The target was a PqqD family protein from Arenicella.

Target sequence: MDTSKRYQQAPDCLLEDMDGDLLLYNPATATTLQLNGPSAIIWQLLNEQHSVAEIIAALQEAYPDQAAQIETDVLQAVSDFVAQSVIEVVPPEAVTSG

Starting nanobody, numbered sequentially along the chain: QVQLQESGGGLVQAGGSLRLSCAASGNTSRINSLGWYRQAPGKEREFVAAISNYGILFYADSVKGRFTISRDNAKNTVYLQMNSLKPEDTAVYYCASGNRDYWGQGTQVTVSS

Predicted structure:
Amino acid sequence: MDTSKRYQQAPDCLLEDMDGDLLLYNPATATTLQLNGPSAIIWQLLNEQHSVAEIIAALQEAYPDQAAQIETDVLQAVSDFVAQSVIEVVPPEAVTSG
Amino acid sequence: QVQLQESGGGLVQAGGSLRLSCAASGNTSRINSLGWYRQAPGKEREFVAAISNYGILFYADSVKGRFTISRDNAKNTVYLQMNSLKPEDTAVYYCASGNRDYWGQGTQVTVSS
């Protein structure tokens, strides 16, 4: 996976806390996905501002005891979120050279 | 509808400190992250720092170790403590939501040598 890419949440997705269960709903695909705490944190950080690599680094700083596992977990979560159509890759920003 | 209001900018000598505040008001329940951007004259706006609702911190390399971002969730306010300021930190500083849909008006920070 190219970790320099940025992702954003698919439009109109809703993350609901239903009595301790975190449910992510995408109305465009009628997809419901149950997230654990770490997956919900990762999903909310995929907001087009930060690349996957930046997210990994920020989480490794926040949770240093889990730093070796965090990269694997983030890459897996991003892959799963793409497969479930709850995130989209952000197109490269148009860069004008003139 | 969300409003972001920056405060705390001003003139300071190199090596000095300032603390910026960004107060969010309106329908803030959908704000998952707040952050700071800056724009110096003749330059593109650049990312400075951000904090998520879960307390995950992001810093640009140029400010890491000198700037500290923090959040008071009860006040819907984010703070940027800027220490060891350099003339190259001179810019208009903007508060923005993480999805960049909402921006403040900006506050000027000027660092004299």

Every structure and every effect on binding described here was computed rather than measured.

## Variant 1: I56F

Modelling I56F suggested poorer binding to the target, and the starting sequence remained the working design. In the binder's CDR2, I56 lay against a hydrophobic patch formed by target L45, A58, L59 and Y63. With phenylalanine, the binder could not be placed reliably. Both side chains are nonpolar, so the size or shape of the ring was the likely difficulty.

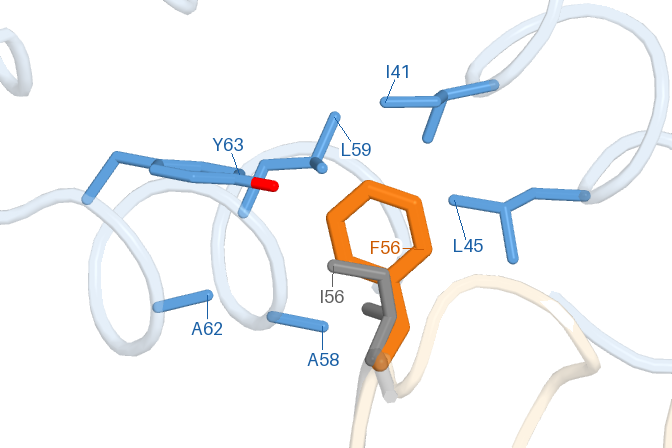
I56F is laid onto the earlier pose, with the old side chain in gray, the new one in orange, and target I41, L45, A58, L59, A62 and Y63 in blue. Dashes in these pictures mark polar contacts in a single prediction; the text counts only contacts that most of the models share.

## Variant 2: R30S

The R30S mutant was predicted to bind less tightly than the working design and was set aside. R30, in CDR1, had no consistent contact with the target, yet replacing this long, positive side chain with serine left the arrangement of the complex uncertain. The contacts did not explain the result.

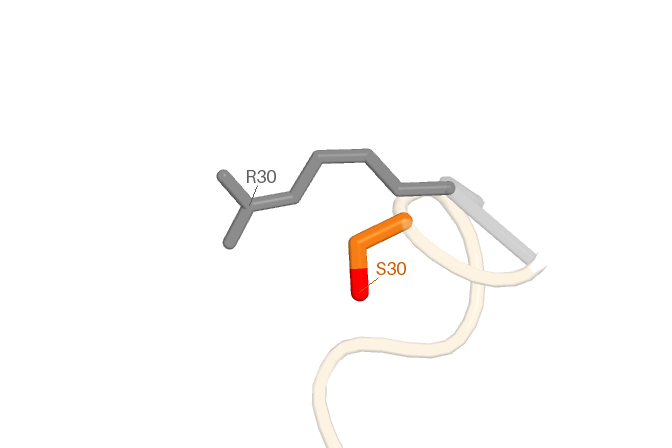
R30S is laid onto the earlier pose, with no target residue near enough to be drawn.

## Variant 3: A50E

For A50E, the prediction was greatly improved binding. The alanine in CDR2 had only grazed target H50. Glutamate packed against that histidine and hydrogen-bonded to both it and target N47, while binder N32 gained a hydrogen bond to target Q44. The longer side chain apparently brought an acceptor within reach of polar loop residues that a methyl group could not engage. A50E entered the working design.

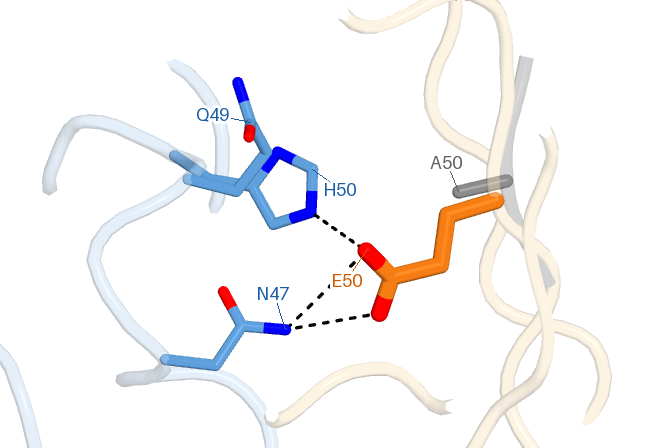
A50E is shown with target N47, Q49 and H50.

## Variant 4: R100T

Relative to the working design, R100T was predicted to disfavor complex formation. R100, in CDR3, had formed a salt bridge with target E48 and a hydrogen bond to the backbone of target N47. Threonine merely brushed target E48 and Q49, and the binder's framework residue F47 lost its packing against Q49. A short, neutral side chain probably lacked the reach and charge this position needed, and arginine was kept.

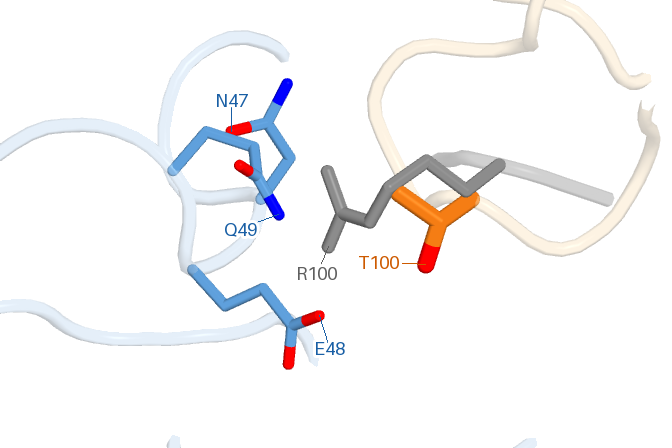
R100T appears beside target N47, E48 and Q49.

## Variant 5: E50S

Modelling E50S pointed to much poorer binding, so glutamate stayed. The hydrogen bonds from binder E50 to target N47 and H50 disappeared, leaving only a glancing contact with H50. Serine can form hydrogen bonds, but its hydroxyl presumably sat too close to the binder's backbone to reach these partners.

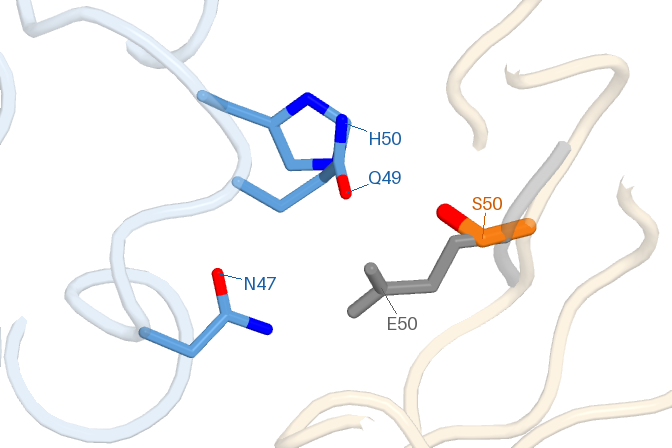
E50S is shown near target N47, Q49 and H50.

## Variant 6: E50K

The E50K mutant was expected to bind far more weakly than the working design and was discarded. No dependable structure of the complex emerged. Lysine is long, but it reverses the charge and donates hydrogen bonds where glutamate accepts them, which plausibly made it a poor partner for target N47 and H50.

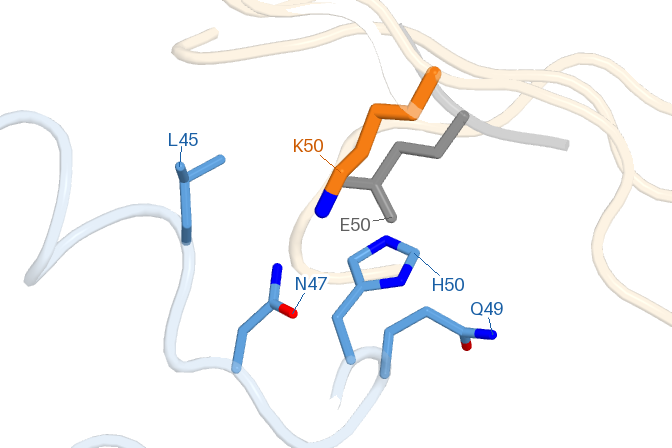
E50K is shown with target L45, N47, Q49 and H50.

## Variant 7: F58T

The computed verdict on F58T was much poorer binding. F58, in CDR2, had rested against target L45, H50, I55 and A58, whereas the threonine variant had no well-defined position on the target. A small, partly polar side chain probably could not cover this largely nonpolar surface as the ring had. Phenylalanine was retained.

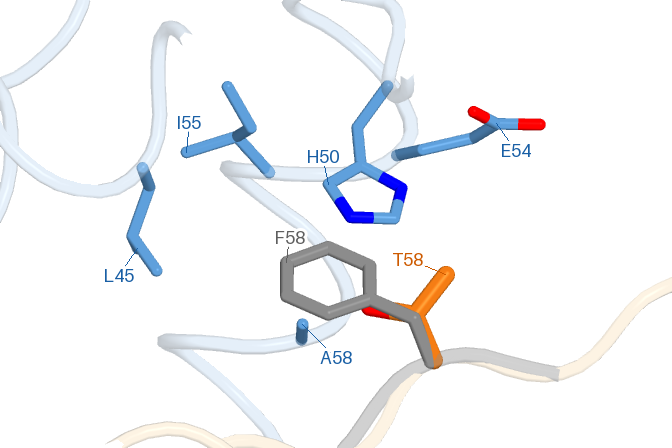
F58T is superimposed on the earlier pose, among target L45, H50, E54, I55 and A58.

## Variant 8: R100I

Compared with the working design, R100I was predicted to hinder complex formation and was not adopted. Isoleucine made no lasting contact, giving up arginine's bonds to target E48 and the N47 backbone. Elsewhere, binder Y54 gained packing against target Q44, while binder F47 lost it against target Q49. Hydrophobic bulk seemed no substitute for a charged donor beside this polar loop.

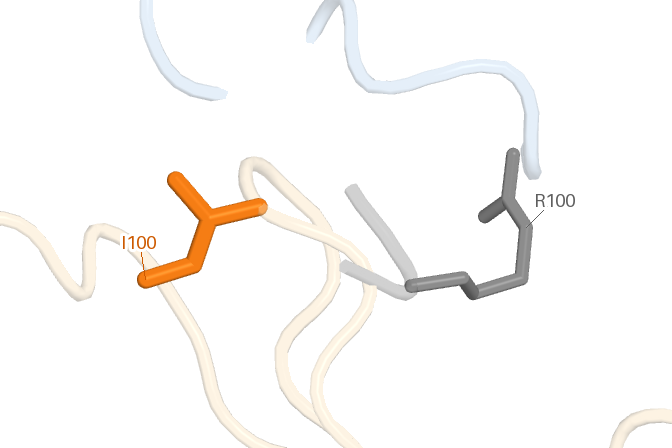
R100I is shown with the old binder laid onto the new pose and no target residue close enough to draw.

## Variant 9: I56E

Calculations on I56E suggested much weaker binding, and isoleucine remained. The variant gave no trustworthy model of the complex. In the earlier arrangement, its carboxylate would have faced target L45, A58, L59 and Y63. Stripping water from a charge is costly, and this patch offered no positive partner in return, a likely reason for the loss.

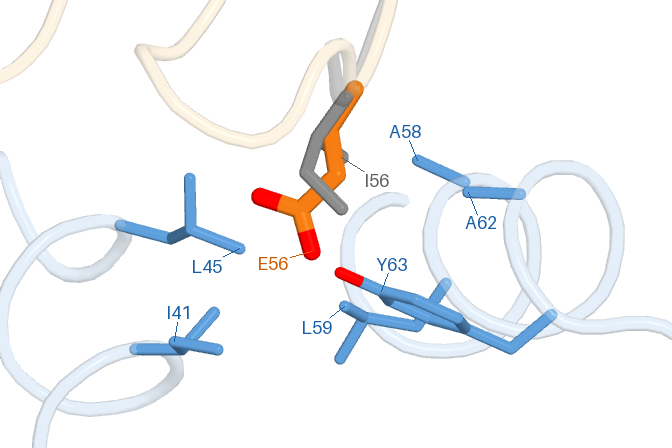
I56E is laid onto the earlier pose beside target I41, L45, A58, L59, A62 and Y63.

## Variant 10: R100G

The R100G mutant was predicted to bind far less tightly than the working design and was dropped. Glycine had no sustained contact with the target, so the salt bridge to target E48 and the hydrogen bond to the N47 backbone were again missing. Those losses did not explain why it fared worse than threonine or isoleucine, although added flexibility in CDR3 may have contributed.

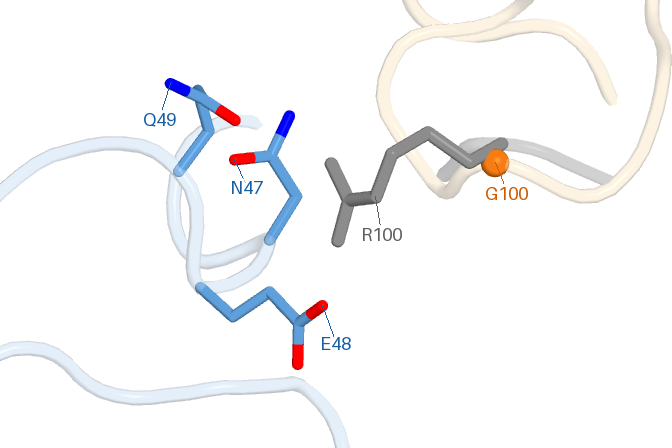
R100G is shown with target N47, E48 and Q49.

## Variant 11: G55D

For G55D, the computed result was improved binding. Neither glycine nor aspartate at this CDR2 position touched the target consistently, so the contacts offered no explanation. An effect on the shape of the loop between binder Y54 and I56 was possible but unproven. G55D joined A50E in the working design.

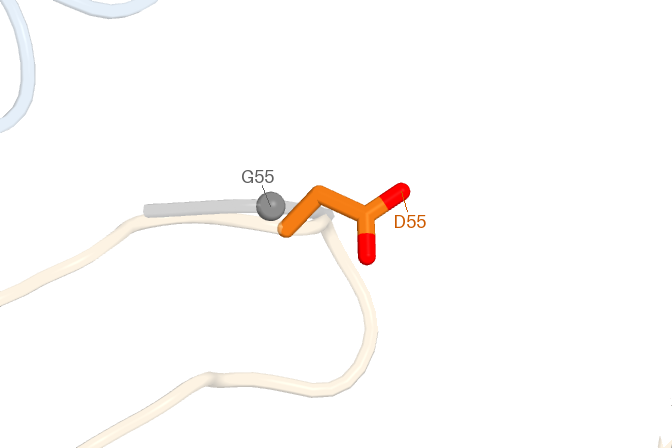
G55D is shown with no target residue within drawing distance.

## Variant 12: N32Y

Relative to the working design, N32Y was predicted to favor complex formation. N32, in CDR1, had packed against target Q44 and hydrogen-bonded to it. Tyrosine gave up the hydrogen bond but packed against both Q44 and target W43, suggesting that the broader aromatic surface more than repaid the loss. The working design became N32Y/A50E/G55D.

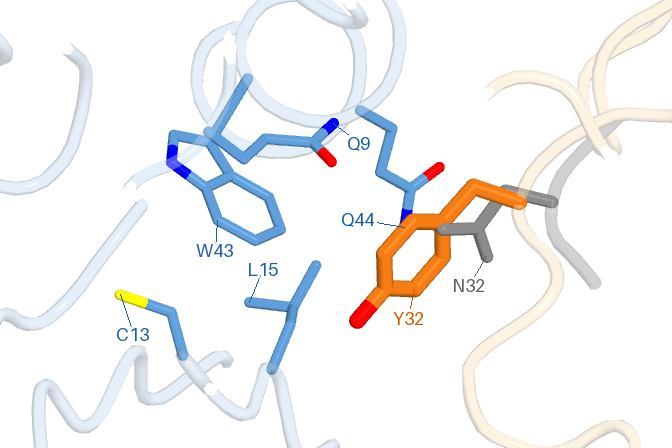
N32Y appears with target Q9, C13, L15, W43 and Q44.

## Variant 13: Y32R

Modelling Y32R indicated much poorer binding, and tyrosine was kept. Arginine still lay against target Q44 but no longer against W43. Of the three residues examined at binder position 32, only tyrosine packed against the tryptophan, supporting the inference that this contact mattered. Arginine's charge and flexibility may have added to the cost.

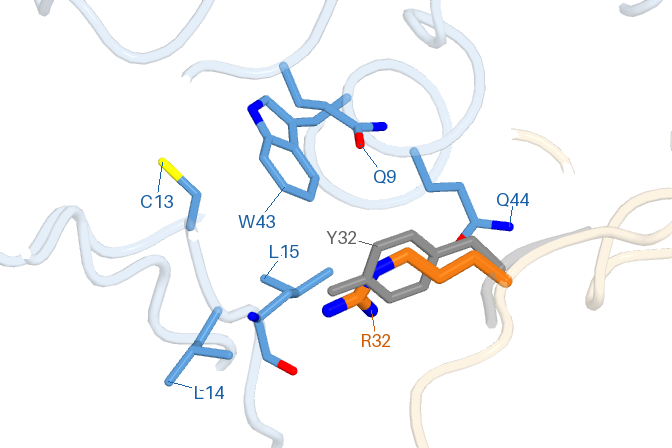
Y32R is shown among target Q9, C13, L14, L15, W43 and Q44.

## Variant 14: E50D

The E50D mutant was expected to bind less tightly than the working design and was not carried forward. Aspartate preserved the hydrogen bond to target H50 but lost both the packing against it and the hydrogen bond to target N47. Because the charge was unchanged and the side chain was one methylene shorter, the comparison pointed to reach as part of glutamate's advantage.

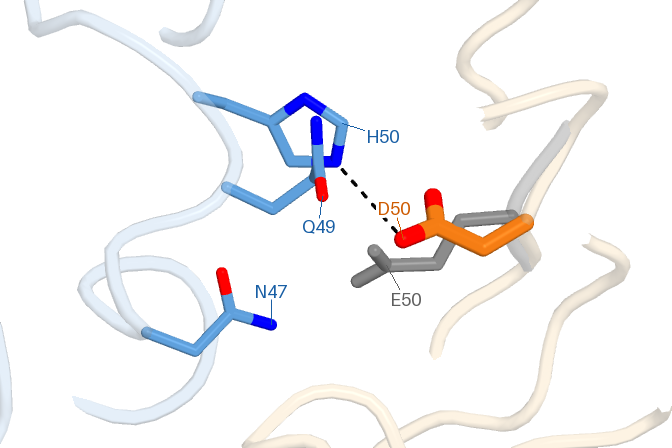
E50D is shown beside target N47, Q49 and H50.

## Variant 15: E50A

The prediction for E50A was much poorer binding, so E50 remained. Restoring the original alanine removed the hydrogen bonds to target N47 and H50 and left only a faint touch on the histidine. The glutamate thus appeared to stay important even with N32Y and G55D in place.

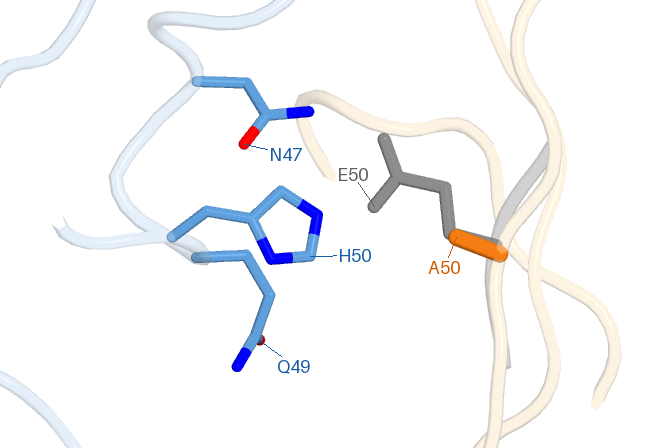
E50A appears with target N47, Q49 and H50.

## Variant 16: F58N

Against the working design, F58N was predicted to disfavor complex formation strongly and was rejected. Phenylalanine had packed against target L45, H50, I55 and A58, but with asparagine the binder's placement became uncertain. As with threonine, a smaller and more polar side chain seemed ill suited to this surface.

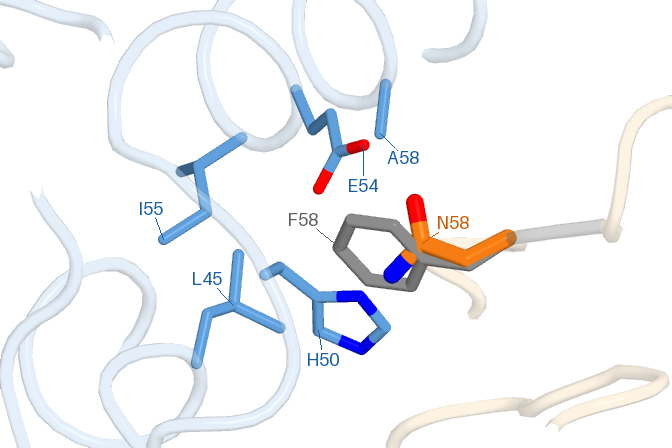
F58N is laid onto the earlier pose with target L45, H50, E54, I55 and A58.

## Variant 17: E50Y

Calculations on E50Y suggested far weaker binding, leaving the working design unchanged. The complex was too poorly defined to assign new contacts. Tyrosine's bulky, neutral ring probably could not fit beside target N47 and H50 in a way that reproduced the carboxylate's hydrogen bonds.

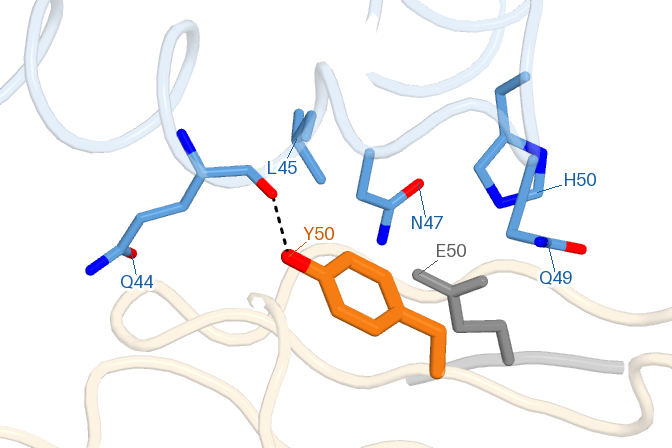
E50Y is shown near target Q44, L45, N47, Q49 and H50.

## Variant 18: F58W

The F58W mutant was predicted to bind far less tightly than the working design and was not kept. Tryptophan maintained the packing against target L45, H50, I55 and A58 and added a hydrogen bond to the backbone of target E54. Binder R100 also gained one to target Q49. These contacts did not account for the decline, though the larger ring may have strained the fit. A longer list of contacts was therefore no guarantee of a better prediction.

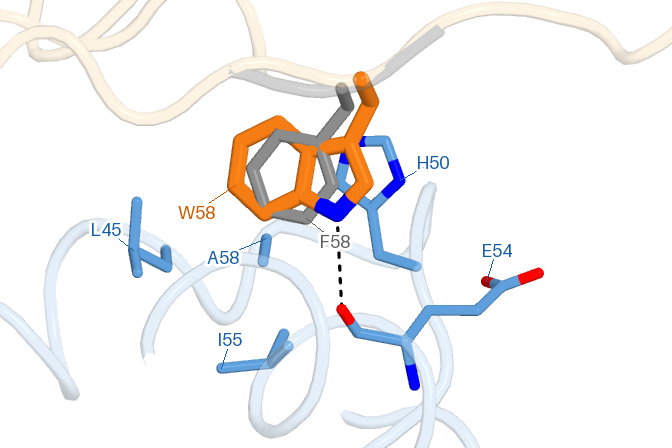
F58W is shown with target L45, H50, E54, I55 and A58.

## The final design

The best design was N32Y/A50E/G55D, which had a confidently modelled interface and was predicted to bind far better than the starting nanobody.

Final sequence: QVQLQESGGGLVQAGGSLRLSCAASGNTSRIYSLGWYRQAPGKEREFVAEISNYDILFYADSVKGRFTISRDNAKNTVYLQMNSLKPEDTAVYYCASGNRDYWGQGTQVTVSS

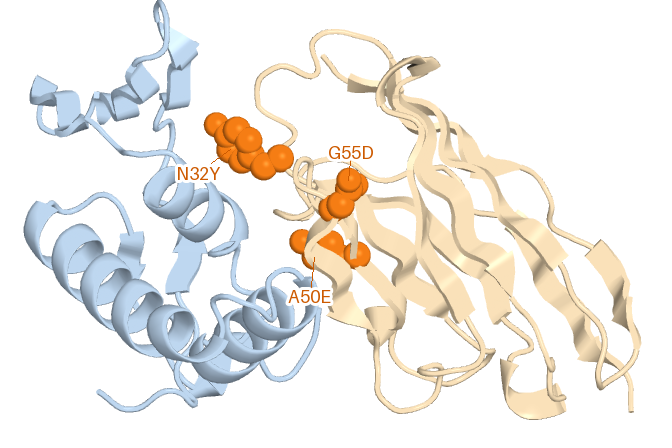
The whole final complex is shown with the target in pale blue, the binder in pale orange, and the N32Y/A50E/G55D side chains as orange spheres.

The predictions favored a binder that met the target's helical surface with nonpolar side chains of suitable size. Binder I56 and F58 covered the patch around target L45 and A58, and Y32 laid an aromatic ring against target W43 and Q44. The target's loop from N47 to H50 called for polar groups with enough reach: glutamate at binder position 50 to hydrogen-bond with N47 and H50, and arginine at position 100 to engage E48 and the N47 backbone.

Aspartate was preferred to glycine at binder position 55 without an evident contact, and arginine to serine at position 30, where it lay against target L14 in the final model. Binder Y37 and F47 against target Q49, Y54 against target I41, and the G98 backbone bonded to target N47 completed the interface, but these positions were never varied.

The changes to avoid in the binder, according to the predictions, were a charge or ring in place of I56, a small polar residue or larger ring in place of F58, arginine in place of Y32, a shorter neutral residue in place of R100, and any shorter, aromatic or positively charged replacement for E50.